Target, the UPF0235 protein SAMN05421783_105144 from Chromatiaceae: MELTLRVKPRAPKDAFIGPDGDHYRVAIKAPPVEGKGNMALRKFIADAFGVAPSKVSVIGGEQSRYKRLRIQAPRSFPIPVKPRSQ

Starting antibody Fv: VH: QVQLVQSGAEVKKPGSSVKVSCKASGYTYKHSTAHWVRQAPGQGLEWIGYILLQTGGAEYNQKFKDKATITADESTNTAYMELSSLRSEDTAVYYCARPPYGLAYWGQGTLVTVSS VL: DIQMTQSPSTLSASVGDRVTITCSASSSIEYVHWYQQKPGKAPKLLIYTTDELKSGVPARFSGSGSGTEFTLTISSLQPDDFATYYCHQNQYTPWTFGQGTKVEVK

Computed backbone of the complex, before any changes:
Amino acid sequence: MELTLRVKPRAPKDAFIGPDGDHYRVAIKAPPVEGKGNMALRKFIADAFGVAPSKVSVIGGEQSRYKRLRIQAPRSFPIPVKPRSQ
Amino acid sequence: QVQLVQSGAEVKKPGSSVKVSCKASGYTYKHSTAHWVRQAPGQGLEWIGYILLQTGGAEYNQKFKDKATITADESTNTAYMELSSLRSEDTAVYYCARPPYGLAYWGQGTLVTVSS
Amino acid sequence: DIQMTQSPSTLSASVGDRVTITCSASSSIEYVHWYQQKPGKAPKLLIYTTDELKSGVPARFSGSGSGTEFTLTISSLQPDDFATYYCHQNQYTPWTFGQGTKVEVK
């Protein structure tokens, strides 16, 4: 499963915000420093989808607020994934 | 131990509105959603939409965008759905449902009957 | 929208029969979920992510498939298994269910 996210770093809490075009907005408490943001994002997404953090990888946009994540074997589906235009 | 309890059956006239409630108990998934699904008499299941329980953002099946409004009160762990401009074809059982594992938890359903 | 099409729509079977229900998606998806529904009751989750049994579901239920074709199998039908079964995709909005398969007494 792939997610396309727009990340807001340095937020007061980790939370899903809502859809925004082809992206889903997510707030992350961690600062955007030396991969801390990506690690916090992976942990938040892993917890929300019911998997270990090792099952979540950033597959695009590692240094961008617009990220693509891959989730292996999700156990929960807290948000829908919007169809992407192919 | 998780229980979703919905408000009781409603009989409504065409053109009116109805608000269905769904209170959850024992549900502790903080970063999750509440969903609404309808089933017309003798028909299958149709997904209406969802709300983010923590932030209140909602998204709808396009078919129901102008019919349904989903809200929630996080402090009471209660989700709501309001149906507007009711017509006879809106007669159905309306379920609330929540993850994990797809939709693991379902309310008992609320029958909404729209008749003259 | 992803259309989910179940086959058959109605299935007549006897206790002890092997029952197979198929679900076809109009485009490729990664997972389906399966629900059982009895008259006057809410749907009950049986299988999630294609092949994982929900806790408390009897081992005679199994699921398989990938891409556009998925199956629910009951290895030896029991009296409690006469019900309607739905497949469900929740990867892409709108989330869609199959039209249902009623399993009834032969």

The site combined a strand-and-helix patch (target F16, I17, Y24 and F44) with a proline-rich loop (target P74 to P83). In the starting model, the heavy chain covered the patch and reached the loop, while the light chain lay along the loop and touched target M1. Numbering is sequential within each chain. All structures and binding effects here were computed, not measured at the bench.

Round 1 combined heavy-chain H31F+T33A with light-chain W95L. H31, in CDR-H1, lay against target F16 and F44, T33 hydrogen-bonded to the target P78 backbone, and W95, in CDR-L3, rested on target P80. The predicted effect was positive, and this became the parent sequence. F31 additionally reached target A48 and P78, A33 lost contact, and L95 still met target P80. The pose shifted, and heavy-chain K30 gained a salt bridge to target D47. Phenylalanine probably suited this nonpolar patch better than histidine, though its contribution was not isolated.

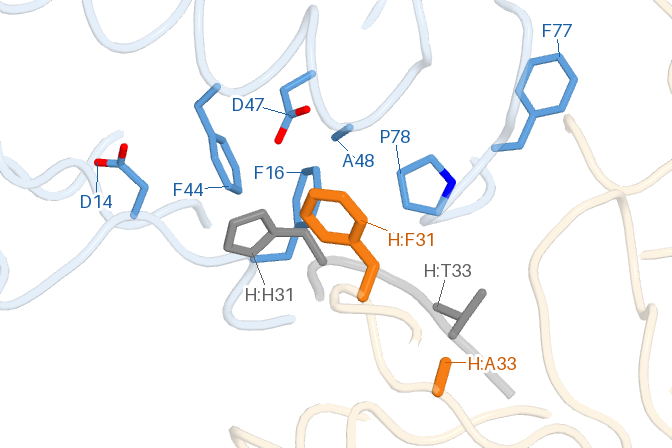
Heavy-chain H31F+T33A near target F16, F44, A48 and P78, with old side chains gray, new ones orange and target residues blue. In every panel, a dashed line is a polar contact in that particular model; the text goes by what most predictions agree on, which may be fewer bonds.

Round 2 tried heavy-chain F31H+Q54E with light-chain T93F. F31 occupied the nonpolar patch, Q54 in CDR-H2 grazed target K13 and A15, and T93 in CDR-L3 touched target P80 and paired backbones with V81. The variant ranked far lower. It could not be placed reliably on the target. Losing the phenylalanine may have contributed, although the starting design had accommodated histidine there.

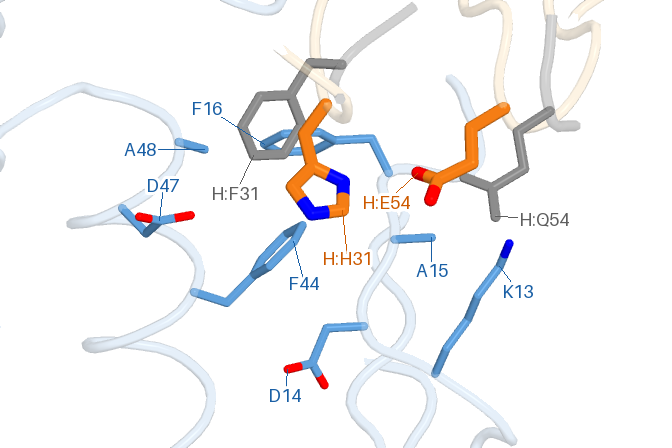
Heavy-chain F31H+Q54E near target K13, F16 and F44.

Round 3 made heavy-chain K30H+E59K and light-chain N90F. K30 formed the salt bridge to target D47, E59 touched target P19, and N90 in CDR-L3 met target F77. The calculation strongly disfavored the set. With the binding mode uncertain, a lost charge pair and crowding beside target F77 were both plausible causes.

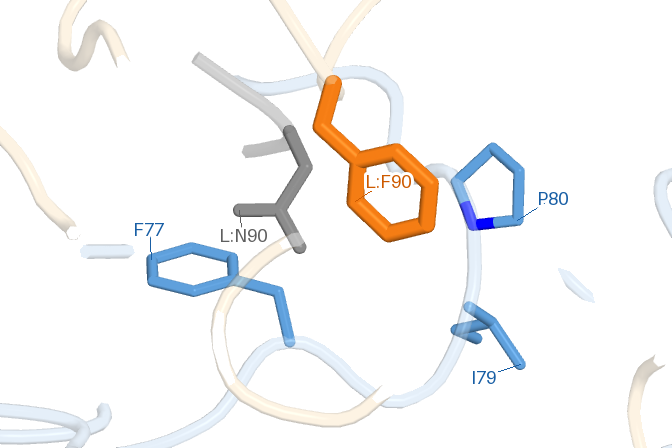
Light-chain N90F beside target F77, I79 and P80.

Round 4 introduced heavy-chain A34S+A58K and light-chain V32S. A58 only brushed target P19, and the other two had no lasting target contact. The mutations were predicted to improve binding and entered the parent sequence. Their own contacts were unchanged, but new hydrogen bonds ran from heavy-chain T55 to the target F16 backbone and from light-chain T93 to the target V81 backbone. Any benefit was probably indirect, through loop positioning.

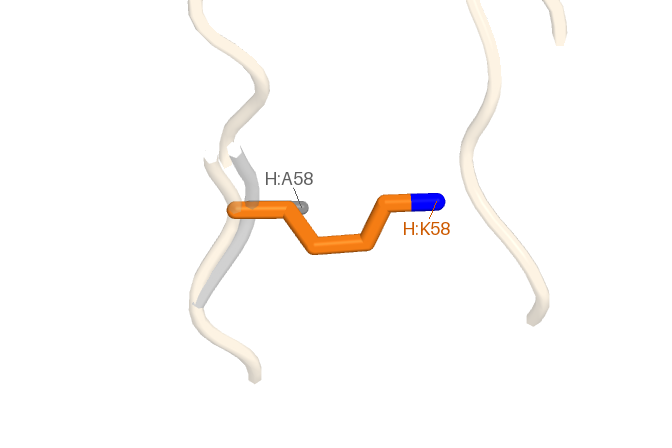
Heavy-chain A58K, with no target residue close enough to draw.

Round 5 paired heavy-chain L52G with light-chain Q91D+Y92T. L52 in CDR-H2 leaned on target F16. In CDR-L3, Q91 touched target F77 and paired backbones with V81, while Y92 covered target V81 and P83. The predicted effect was strongly negative. No dependable complex emerged, perhaps because nonpolar surface was stripped from both sides of the interface at once.

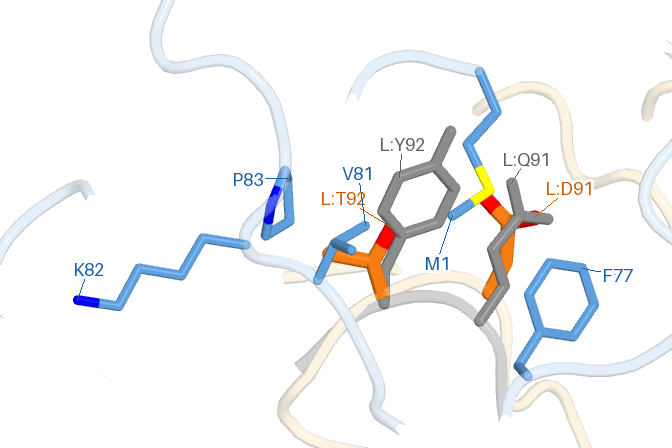
Light-chain Q91D+Y92T, laid onto the parent's pose, near target F77, V81 and P83.

Round 6 tested heavy-chain L52I+T55I with light-chain E30Y. L52 contacted target F16, T55 hydrogen-bonded to the target F16 and I17 backbone, and E30 in CDR-L1 lay along target P74 and F77. This combination was predicted to be very harmful, and its placement was unresolved. Isoleucine branches closer to the backbone than leucine and lacks threonine's hydroxyl, so fit beside the target strand may have suffered.

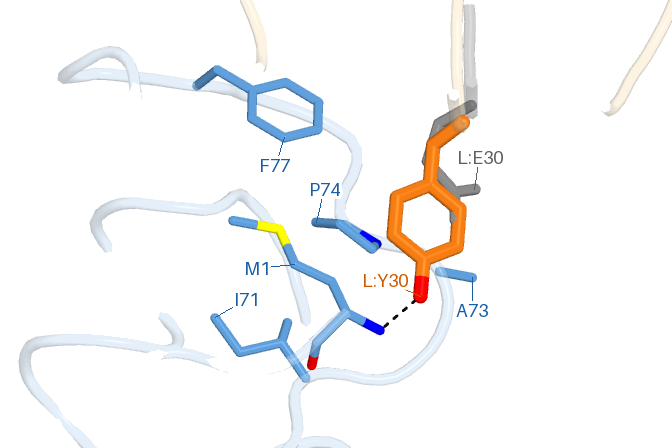
Light-chain E30Y near target A73, P74 and F77.

Round 7 made heavy-chain F31R+Q54R and light-chain Y92S. F31 sat among target F16, F44, A48 and P78, Q54 touched target K13, and Y92 lay over target V81 and P83. The design ranked far below the parent sequence, without a trustworthy pose. Likely liabilities included a charge in the nonpolar patch, arginine beside a target lysine, and the loss of two aromatic rings.

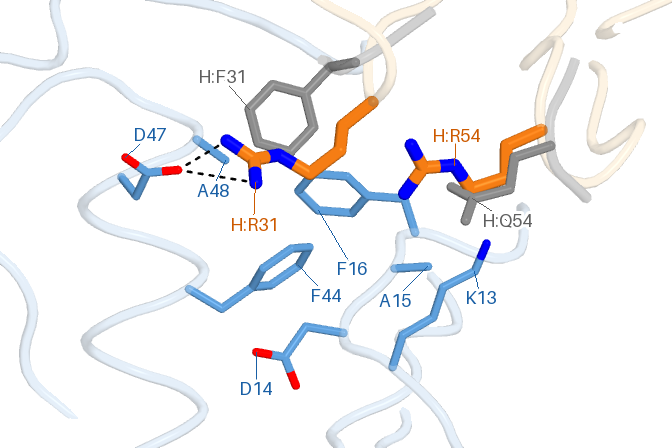
Heavy-chain F31R+Q54R near target K13, F16, F44 and D47.

Round 8 changed only light-chain Y31V, in CDR-L1. The tyrosine touched target P74, R75 and F77 and hydrogen-bonded to the P74 backbone. The mutation was predicted to be helpful and joined the parent sequence. Valine retained just the target F77 contact, light-chain T93 picked up target K82, and the hydrogen bonds gained in round 4 disappeared. The contacts did not explain the gain, though a compact side chain may have let the target loop settle more comfortably.

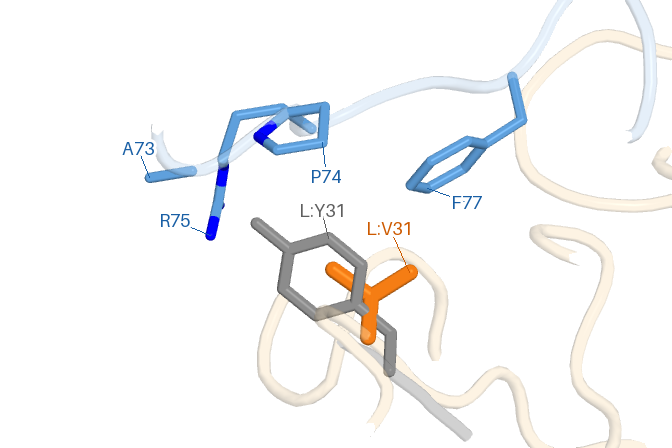
Light-chain Y31V beside target P74, R75 and F77.

Round 9 combined heavy-chain G57A with light-chain N90H+Y92F. G57 skimmed target I17 and G18, N90 met target F77, and Y92 covered target V81 and P83. These were predicted to impair binding severely. F92 preserved the tyrosine's contacts and A57 stayed peripheral, but H90 only grazed target F77. Light-chain E30 gained contact with target M1 as light-chain Q91 lost it. A poorer fit around target F77 was possible, but these modest changes hardly accounted for so large a drop.

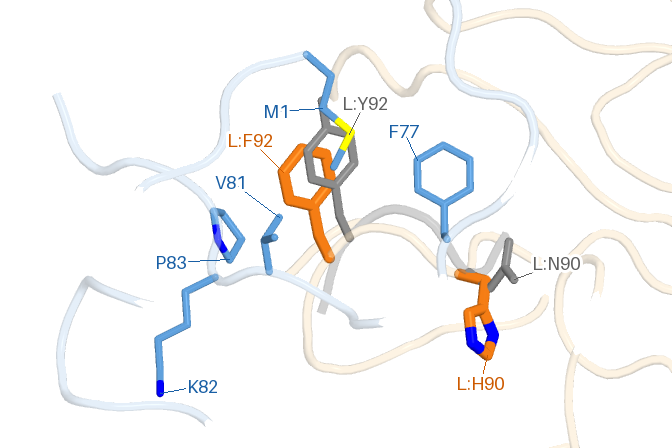
Light-chain N90H+Y92F near target F77, V81 and P83.

Round 10 tried heavy-chain Y50K+G57F with light-chain Q91K. Y50 in CDR-H2 hydrogen-bonded to target Y24 and rested on P80, G57 lay near target I17 and G18, and Q91 touched target M1 and F77 and paired backbones with V81. The variant was heavily disfavored by the calculation. K50 bonded to the target P78 backbone instead, F57 reached target P19, and K91 kept the backbone pairing but left target M1. Heavy-chain L52 lost target F16, and light-chain V31 lost target F77. The new contacts apparently could not replace the tyrosine and the lost nonpolar packing.

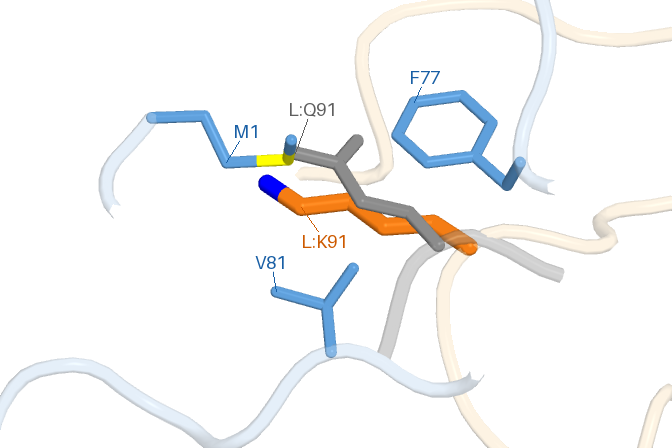
Light-chain Q91K near target M1, F77 and V81.

Round 11 made heavy-chain T55F and light-chain V31N+T93F. T55 touched target I17 and hydrogen-bonded to its backbone, V31 met target F77, and T93 contacted target P80, V81 and K82. The set was predicted to be harmless but no better, so the parent sequence stayed. F55 traded the hydrogen bond for contact with target A15, N31 lost target F77, and F93 kept the threonine's contacts. Heavy-chain L52 gained target Y24 and I79, so gains may have offset losses. This also suggested that T93F alone had not caused round 2's drop.

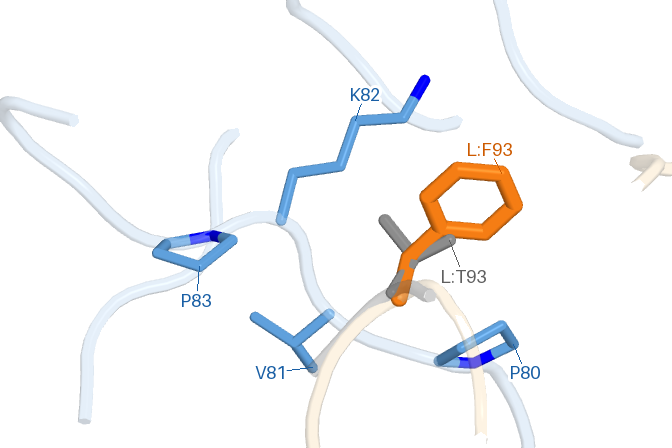
Light-chain T93F beside target P80, V81 and K82.

Round 12 tested heavy-chain L52A+T55G with light-chain E52Q. L52 and T55 held target F16 and I17, respectively, while E52 in CDR-L2 formed a salt bridge with target R75. The predicted effect was negative. A52 and G55 only skimmed the target strand, and Q52 had no stable contact. A new backbone hydrogen bond from heavy-chain G57 to target I17 apparently did not make up for the missing packing and charge pair.

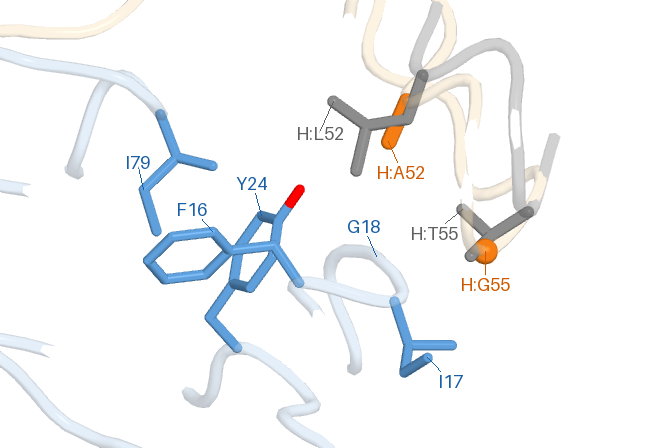
Heavy-chain L52A+T55G near target F16, I17 and Y24.

Round 13 introduced heavy-chain F31L+L52A and light-chain T93H. F31 and L52 both contacted target F16, and T93 lay along target P80 to K82. The calculation ranked this much lower and gave no credible binding mode. Shrinking both heavy-chain side chains around target F16 may have left that patch poorly covered.

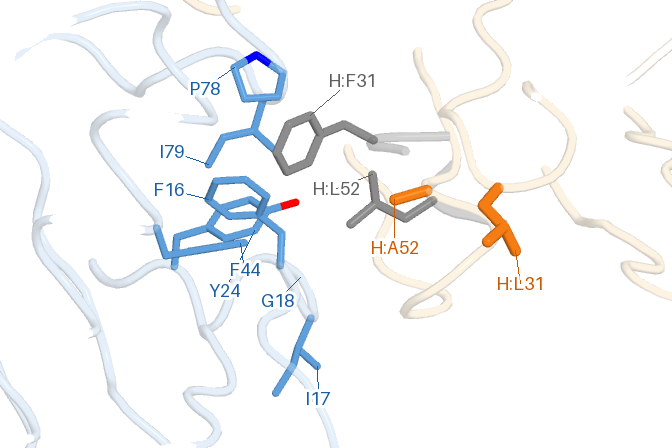
Heavy-chain F31L+L52A, laid onto the parent's pose, near target F16, F44 and P78.

Round 14 combined heavy-chain Q54H+A104W with light-chain E30L. Q54 brushed target K13, A104 in CDR-H3 made no regular target contact, and E30 lay against target A73, P74 and F77. The mutations were predicted to impair binding. H54 gained a hydrogen bond to the target F16 backbone, W104 stayed off the target, and L30 lost target A73. The contacts offered no clear cause.

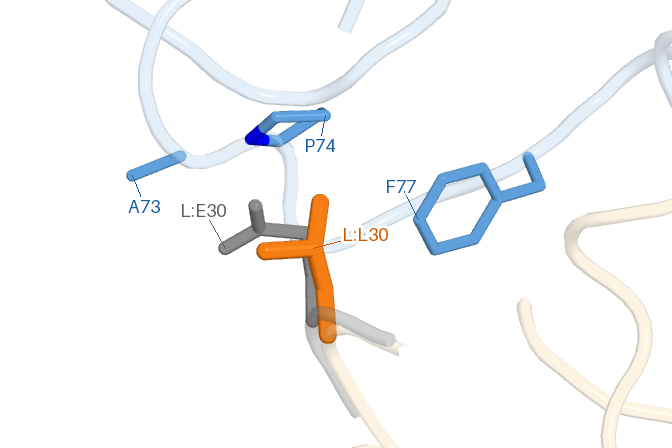
Light-chain E30L beside target A73, P74 and F77.

Round 15 made the single heavy-chain mutation Q54S, where glutamine had only glancing contact with target K13. The predicted effect was neutral, and the parent sequence was kept. Serine made no lasting contact, suggesting that the glutamine had contributed little.

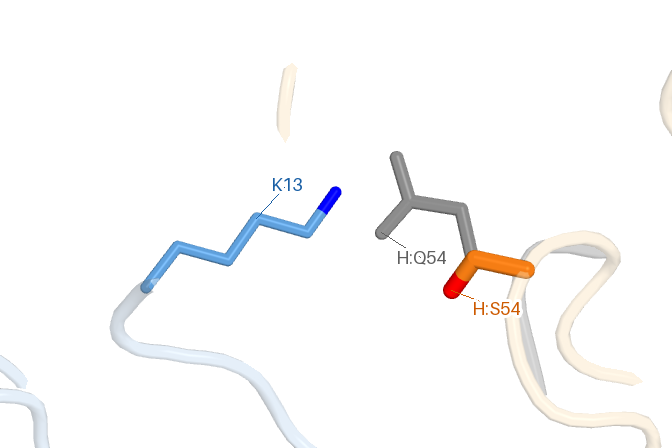
Heavy-chain Q54S near target K13.

The best design was the parent sequence from round 8, carrying heavy-chain H31F+T33A+A34S+A58K and light-chain Y31V+V32S+W95L. It ranked far higher than the start, with a confidently predicted interface.

Final sequence: VH: QVQLVQSGAEVKKPGSSVKVSCKASGYTYKFSASHWVRQAPGQGLEWIGYILLQTGGKEYNQKFKDKATITADESTNTAYMELSSLRSEDTAVYYCARPPYGLAYWGQGTLVTVSS VL: DIQMTQSPSTLSASVGDRVTITCSASSSIEVSHWYQQKPGKAPKLLIYTTDELKSGVPARFSGSGSGTEFTLTISSLQPDDFATYYCHQNQYTPLTFGQGTKVEVK

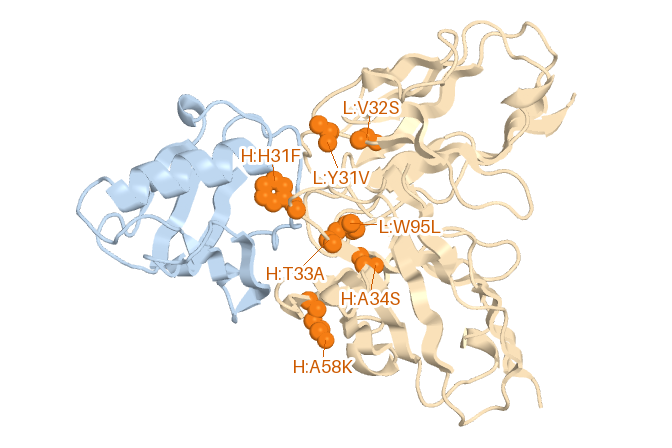
The final complex, with the target pale blue, the binder pale orange and side chains that differ from the start as orange spheres.

For this target, the predictions favored nonpolar coverage of the patch around target F16 and F44, supplied by phenylalanine at heavy-chain 31 and leucine at heavy-chain 52, with heavy-chain Y50 bridging target Y24 and P80. Along the target loop, they favored compact valine over tyrosine at light-chain 31, the only gain traced to a single mutation. Light-chain N90 and Q91 sat beside target F77, Y92 covered target V81 and P83, L95 met target P80, and the CDR-L3 backbone paired with target V81. Salt bridges joined heavy-chain K30 to target D47 and light-chain E52 to target R75.

Heavy-chain 54 tolerated serine, and phenylalanines at heavy-chain 55 and light-chain 93 were accommodated in one combination. The predictions disfavored every set that replaced heavy-chain F31, Y50 or L52, changed light-chain E30, N90, Q91 or Y92, or removed either salt bridge. Those changes are the ones to avoid first, although each was tested only alongside other mutations.